Interviewer: The target is an RRM domain-containing protein from Pentapetalae.

Its sequence is: MFSSSAERKKRAEEAQQSVPANGKPAESNGGPTSFRQGNQSAQETIPPNNILFIQNLPHEATSMMLQVLFQQYPGFREVRMIEAKPGIAFVEFEDDVQSSMAMQALQGFKITPQNPMAITYAKK

The starting binder is: QYSRREIRAFQALFLRIAGLIRAVLTGRFSRRMLDDLEREYSGSPDLSRHFRDNVPGVERALNQ

Backbone model:
């Protein structure tokens, strides 16, 4: 439900502390504190490529959904998705000028509210 | 967390927005098309927000 996610933003859920003798000792650490900072560094080192790498896709996304969007740009060739690797895709263009134009135009489009496309060049 | 039905609704709206970009790139876009789509989804706060979050991408296509 849409409303429950917003109202469930329990920031002060701290009541659950760590642990006495048995039960839940592992809660001393709280959850993982991921700072998602690594991805940006990798993006800055990849040279232009006619193939784009798309991340942050919802697991339900299909290659057809991406094709509908990317095929509108000059030079589109194909979308490839790997069944064993949900959340990513590759989009091939004729050359890196065309791929770069599509990447700039489509950067950050949200397929769902939590899935902004992160578009970078694929590695050669 | 969104249910599967909600996720499909977001994805469906995303595809409608891709249609707006198509209209821009093929020279058929009008502001009315954008306004009509926004109105179609105005009855759901979550979908209306999702639409607005993607409008800048349509505007980028218009400015190219």
């Amino acid at each position: 439900m849409f409303s429950s996610s917003a109202e469930r933003k329990k920031r002060a859920e701290e009541a659950q502390q760590s642990v006495p003798a048995n039960g839940k000792p592992a809660e001393s650490n709280g959850g993982p504190t991921s700072f998602r900072q690594g991805n940006q560094s990798a993006q800055e080192t990849i040279p232009p490529n006619n193939i784009l790498f798309i991340q942050n896709l919802p697991h339900e996304a299909t290659s057809m959904m991406l094709q509908v969007l990317f095929q509108q740009y000059p030079g589109f060739r194909e979308v490839r998705m790997i069944e064993a690797k949900p959340g990513i895709a590759f989009v091939e263009f004729e050359d890196d000028v065309q791929s770069s134009m599509a990447m700039q135009a489509l950067q950050g489009f949200k397929i769902t509210p939590q899935n902004p496309m992160a578009i970078t060049y694929a590695k050669k | 967390q969104y249910s599967r039905r909600e996720i499909r609704a977001f994805q469906a709206l995303f595809l409608r927005i891709a249609g707006l970009i198509r209209a821009v790139l093929t020279g058929r876009f009008s502001r009315r098309m954008l306004d009509d789509l926004e109105r179609e989804y105005s009855g759901s706060p979550d979908l209306s927000r999702h639409f607005r979050d993607n409008v800048p991408g349509v505007e980028r296509a218009l400015n190219q």

Designer: All structures and effects here are computational predictions, not experimental measurements.

Interviewer: In the model, do the binder mutations E6K and F10V together tighten or loosen the complex?

Designer: They loosen it greatly. Both sit in helix 1. Phe10 lies against the target's Thr112 and Pro113, while Glu6 has no steady partner. In the mutant the binder shifts: Val10 meets the target's Pro58 and Glu60, and Lys6 also reaches Glu60. The binder's Tyr2 and Leu15 lose contacts, and its His50 loses a hydrogen bond. Removing the ring may unseat the binder, but neither mutation is isolated.

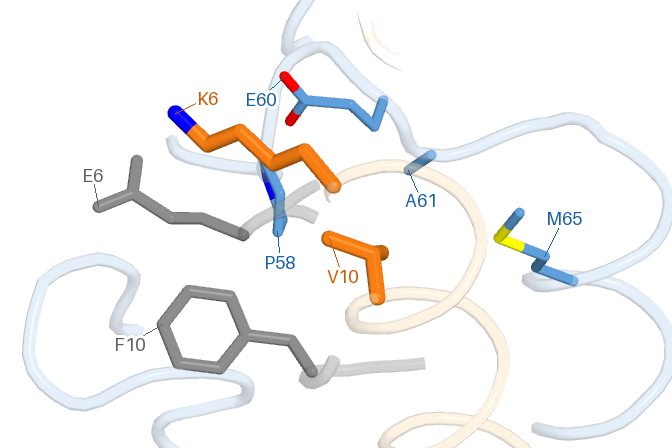
E6K and F10V near the target's Pro58, Glu60 and Met65, with the old binder overlaid on the new pose, old side chains gray, new ones orange and target residues blue. These views use one predicted model apiece and draw its polar contacts as dashes; the text goes by what most predictions agree on, which may be fewer bonds.

Interviewer: Does predicted binding get worse or better with I17G?

Designer: Much worse. Ile17, in helix 1, rests against the target's Phe109, and with glycine the model finds no reliable placement. Glycine removes a hydrophobic side chain and tends to destabilize helices, so either effect could be responsible.

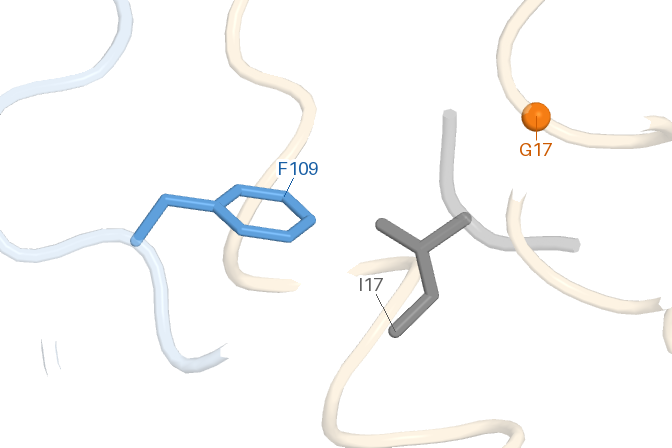
I17G beside the target's Phe109.

Interviewer: Does the R22E mutant lose affinity?

Designer: Yes, the predicted loss is large. Yet Glu22, in helix 1, keeps both the contact and the backbone hydrogen bond that Arg22 makes with the target's Gln72. The charge reverses, but the contacts don't explain the drop.

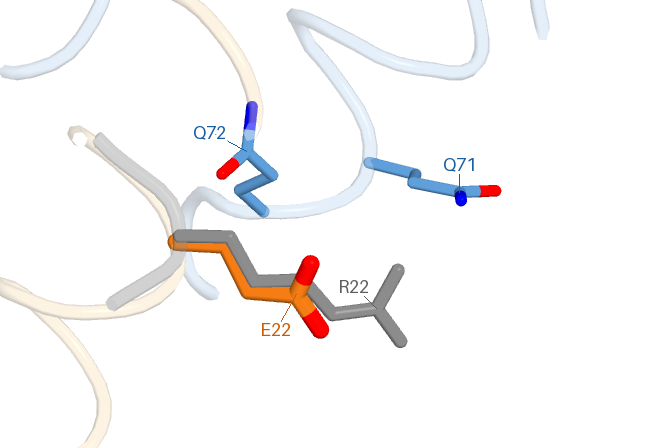
R22E with the target's Gln71 and Gln72.

Interviewer: Does R60Q tighten or loosen the modelled complex?

Designer: It loosens it severely. From helix 3, Arg60 hydrogen-bonds to the target's backbone at Ala105 and Gln107. The mutant has no dependable pose. Glutamine is shorter and uncharged, and probably cannot reach those backbone groups as well.

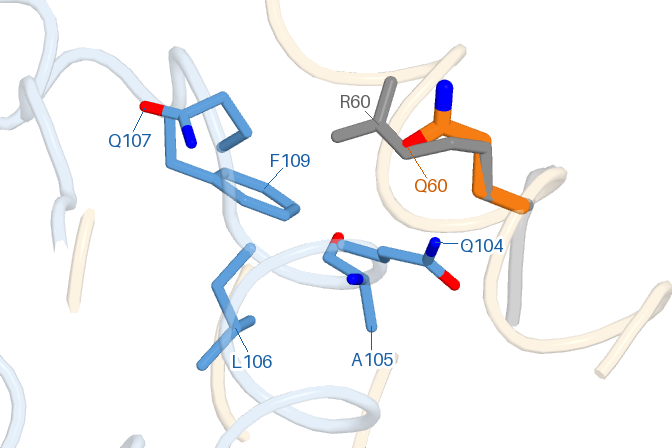
R60Q overlaid on the earlier pose, near the target's Ala105 and Gln107.

Interviewer: Is binding expected to be worse or better with I21Y?

Designer: Far worse. Ile21, in helix 1, nestles against the target's Tyr73 and Phe109. With tyrosine, the binder's position becomes uncertain. A long, rigid ring with a polar tip may not fit where a compact branched side chain does.

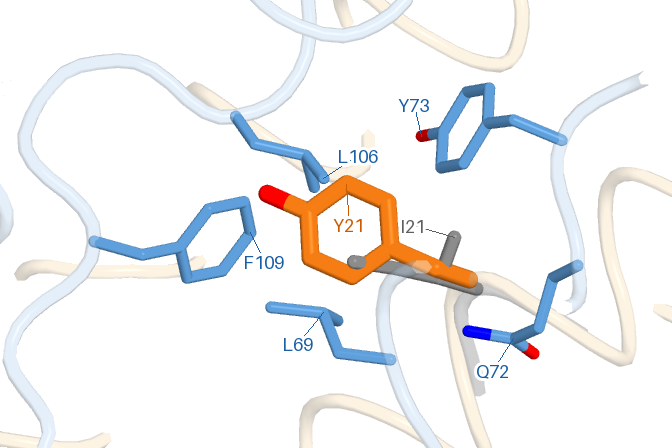
I21Y overlaid on the earlier pose, near the target's Tyr73 and Phe109.

Interviewer: Does L15A cost affinity?

Designer: Yes, a great deal in the prediction. Leu15 extends from helix 1 to Met65 and Val68 on a target helix, and the mutant does not dock convincingly. Alanine suits a helix well, so the likelier problem is that its methyl group leaves this hydrophobic patch uncovered.

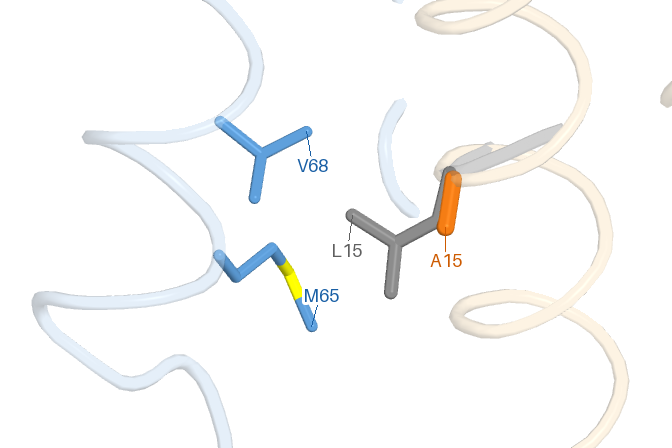
L15A opposite the target's Met65 and Val68.

Interviewer: What does E6M do to the computed complex?

Designer: It loosens it sharply, leaving no trustworthy pose. Glu6 has no lasting contact with the target, so contacts offer no explanation. Both mutants that replace it do poorly, so its charge may matter to the binder itself.

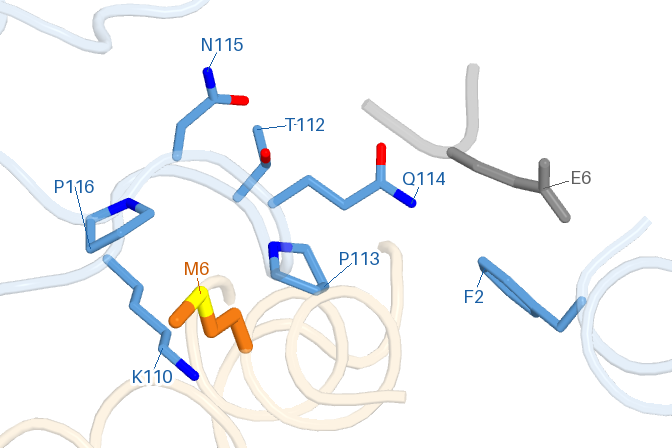
E6M overlaid on the earlier pose, with target residues including Thr112, Pro113 and Gln114.

Interviewer: Is predicted binding worse or better with Q11K plus R60E?

Designer: Much worse, and the arrangement is unresolved. Gln11, in helix 1, normally touches the target's Met65. Glutamate at position 60 cannot donate arginine's hydrogen bonds to the target backbone. Since R60Q alone is so damaging, losing Arg60 could suffice, and Lys11 cannot be judged separately.

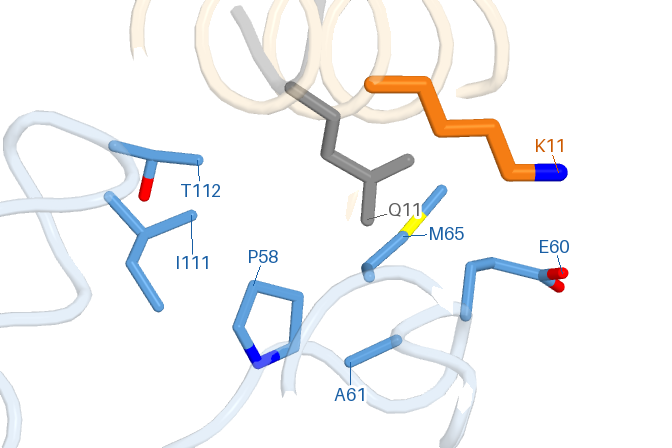
Q11K near the target's Glu60, Ala61 and Met65.

Interviewer: Does the mutant combining R22E and L25M lose affinity?

Designer: No, it gains predicted affinity and becomes the working design. Met25, in helix 1, touches the target's Gln72 and Tyr73, as Leu25 does. Glu22 stays against Gln72, but the backbone hydrogen bonds to Gln72 from binder positions 18 and 22 disappear. The binder's Leu15 leaves the target's Val68, while its Arg60 settles against the target's Ala105.

R22E alone does badly, so L25M makes the difference when Glu22 is present. Flexible methionine may let the helix seat differently, though the contacts give no clear reason, and its effect alongside Arg22 is unknown.

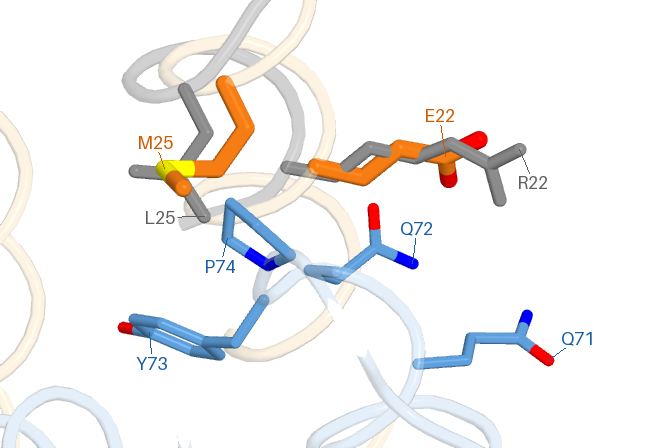
R22E and L25M by the target's Gln72 and Tyr73.

Interviewer: On that working design, do I7L and N54Q tighten or loosen the modelled complex?

Designer: They loosen it drastically, and no clear binding mode emerges. Ile7, in helix 1, only grazes the target's Thr112. Asn54, in helix 3, lies against the target's Phe109 and Lys110 and hydrogen-bonds to the Lys110 backbone. Glutamine's extra carbon could misplace the amide, although I7L may contribute too.

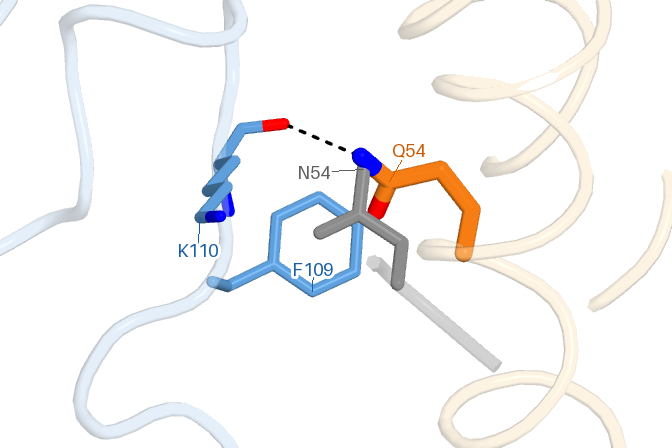
N54Q beside the target's Phe109 and Lys110.

Interviewer: Is binding expected to get worse or better with R4E and N54D?

Designer: Far worse, again without a credible pose. Arg4, in helix 1, has no regular target partner. Aspartate matches Asn54 in size but replaces its hydrogen-bond-donating amide with a negative charge. Both mutants at 54 are consistent with a need for a precisely placed amide, but each carries a second mutation.

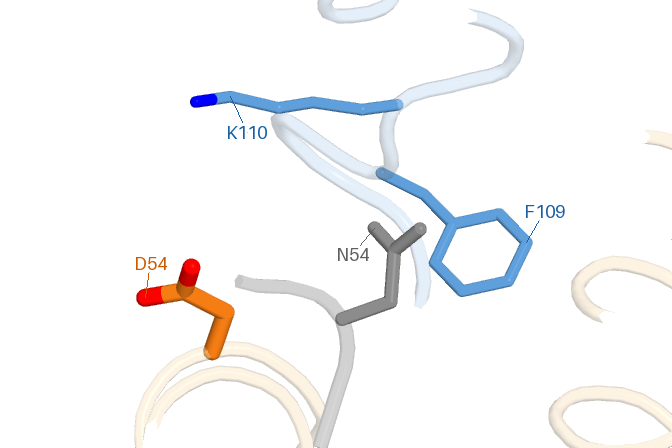
N54D overlaid on the earlier pose, beside the target's Phe109 and Lys110.

Interviewer: Is affinity lost with Q11L and F14L?

Designer: Yes, heavily, according to the model, which cannot place the mutant reliably. Gln11 touches the target's Met65, while Phe14 projects from helix 1 among the target's Met65, Leu69, Phe109 and Ile111. Leucine may underfill that hydrophobic site, though the loss of polar Gln11 could also matter.

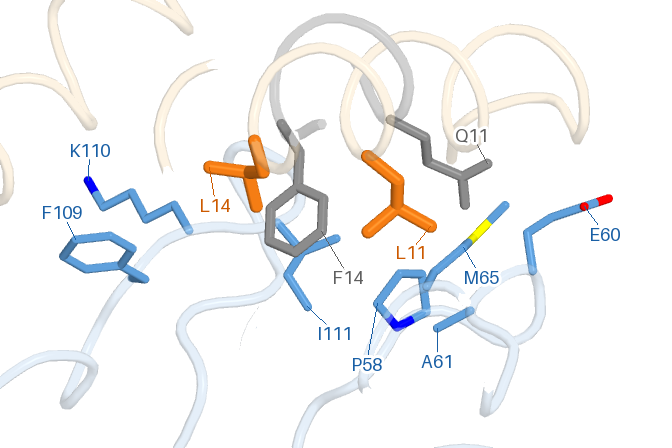
Q11L and F14L near the target's Met65, Phe109 and Ile111.

Interviewer: Does F14W tighten or loosen the predicted complex?

Designer: It loosens it greatly, with no settled pose. Tryptophan is still aromatic, but may be too bulky for the space between the target's Leu69, Phe109 and Ile111. Together with the leucine mutant, this suggests a site closely matched to phenylalanine.

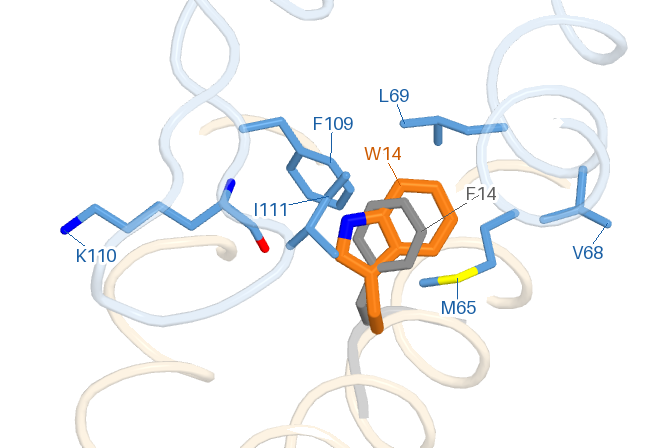
F14W overlaid on the earlier pose, among the target's Met65, Leu69, Phe109 and Ile111.

Interviewer: Does computed binding get worse or better with G57Y?

Designer: Better, and this mutant becomes the working design. Gly57, in helix 3, hardly reaches the target's Ala105. Tyr57 lies along the target's Leu106, Gln107, Gly108 and Phe109, hydrogen-bonding to the backbone from Gln107 through Phe109. The binder's Leu15 regains the target's Val68 and its Arg60 bonds to the target's Gln104 backbone, while its Met25 loses the target's Gln72. The gain plausibly comes from filling an empty space, and perhaps from a steadier helix without glycine.

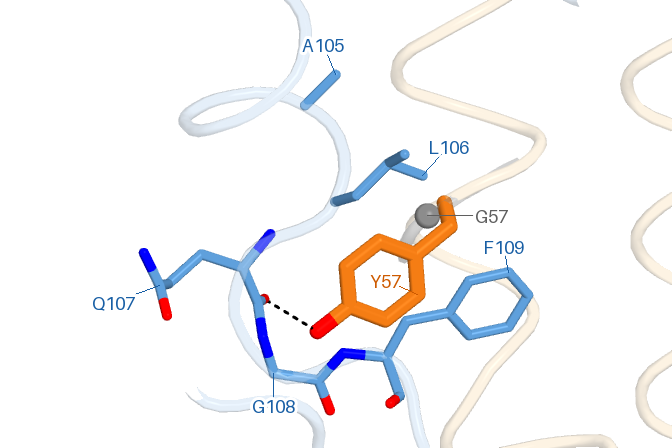
G57Y alongside the target's Ala105 through Phe109.

Interviewer: Does Y2F lose affinity?

Designer: No, predicted affinity is about the same, and the working design keeps Tyr2. This residue, in the loop before helix 1, leans on the target's Pro113. Phe2 keeps that contact and adds the neighboring Gln114, suggesting that the hydroxyl is dispensable.

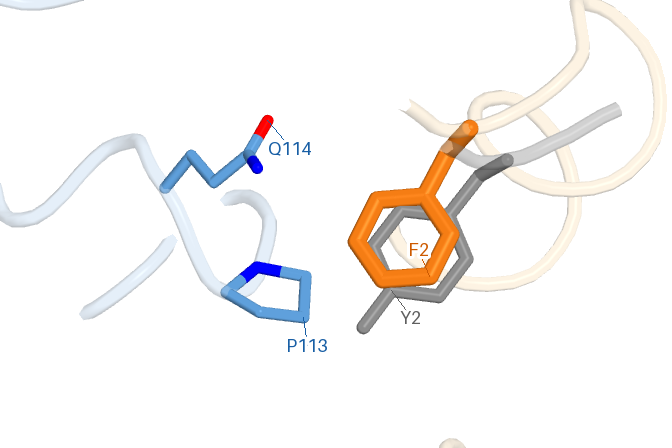
Y2F next to the target's Pro113 and Gln114.

Interviewer: Does Y57M tighten or loosen the modelled complex?

Designer: Neither appreciably, so Tyr57 stays. Met57 still touches the target's Leu106 and Phe109 but gives up tyrosine's other contacts and hydrogen bonds. The binder's Phe14 gains contact with the target's Lys110, and its Arg60 bonds to the target's Gln107 backbone. Those may compensate, or hydrophobic filling may be what position 57 mainly needs.

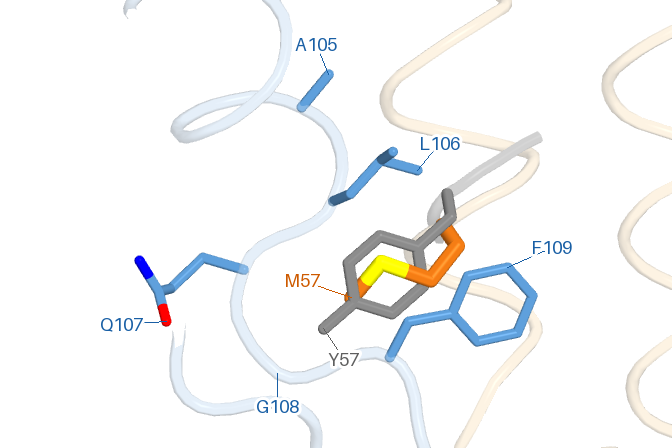
Y57M with the target's Leu106 and Phe109.

Interviewer: Is predicted binding worse or better with I17L and E22S?

Designer: Most likely neither, and they are not carried forward. Leu17 keeps isoleucine's contact with the target's Phe109, and Ser22 stays against the target's Gln72 while adding a hydrogen bond to it. The binder's Ile21 also reaches Gln72, but its Phe14 and Asp53 lose close contact with the target's Met65 and Lys110, respectively. Unlike glycine, leucine preserves hydrophobic bulk at 17, which may be why it is tolerated.

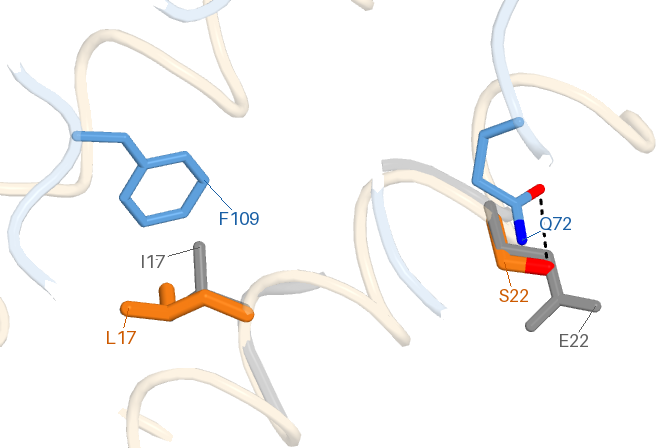
I17L and E22S with the target's Phe109 and Gln72.

Interviewer: Does the mutant with H50F and Y57F lose affinity?

Designer: No, computed affinity is roughly preserved, and the working design stands. His50, in helix 3, touches the target's Lys110, Thr112 and Pro113 and hydrogen-bonds to its Ile111 backbone. Phe50 keeps the contacts and trades that bond for a nonpolar contact with Ile111. Phe57 covers the same stretch as tyrosine without hydrogen bonds, and the binder's Ile21 gains the target's Gln72. Covering these surfaces seems to matter more than the bonds, though the two mutations could offset each other.

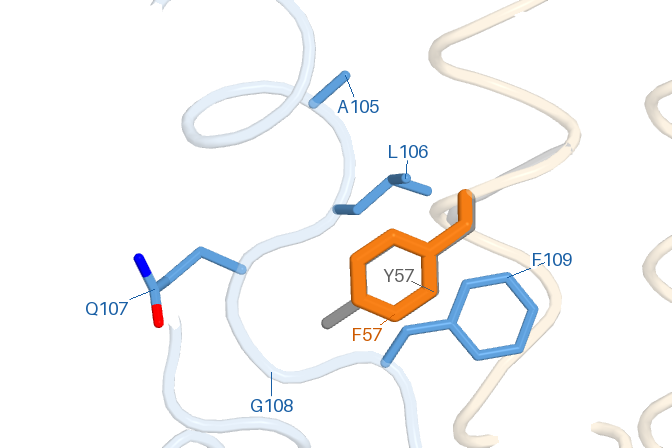
Y57F along the target's Leu106 through Phe109, with the old binder overlaid on the new pose.

Interviewer: Which design is best overall?

Designer: The one carrying R22E, L25M and G57Y. It is predicted to bind far better than the starting binder, with a confidently modelled interface.

Its sequence is: QYSRREIRAFQALFLRIAGLIEAVMTGRFSRRMLDDLEREYSGSPDLSRHFRDNVPYVERALNQ

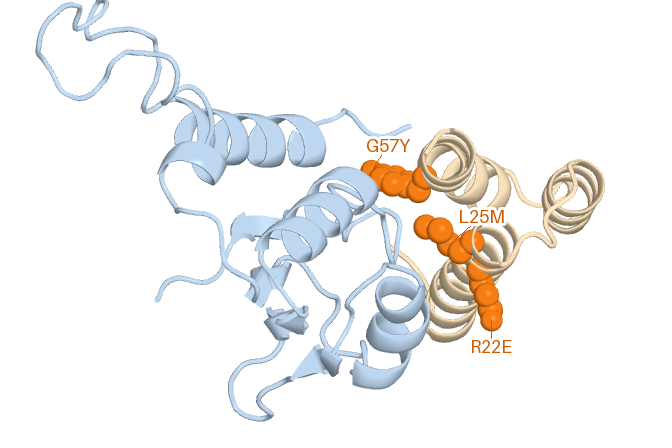
The whole final complex, with the target pale blue, the binder pale orange and side chains that differ from the start as orange spheres.

Interviewer: What does this target want from a binder?

Designer: The predictions favor well-fitted hydrophobic side chains on helix 1: Phe14 among the target's Met65, Leu69, Phe109 and Ile111, Leu15 against its Met65 and Val68, isoleucine or leucine at 17 against its Phe109, and Ile21 against its Tyr73 and Phe109. They favor methionine at 25 when glutamate is at 22, and rings at binder positions 2 and probably 10 against the target's Pro113.

On helix 3, they favor Arg60 and probably Asn54 for hydrogen bonds to the target backbone, with Asp53 retained as a salt-bridge partner for the target's Lys110. Position 57 does best with a sizeable side chain covering the target's Leu106 and Phe109, and tyrosine, methionine and phenylalanine all appear to serve. Histidine or phenylalanine seems acceptable at 50.

The predictions argue against shrinking binder residues 15 or 17, putting larger rings at 14 or 21, replacing Arg60, or introducing Glu22 without Met25. They also favor keeping Glu6, which appears to matter despite having no steady contact with the target.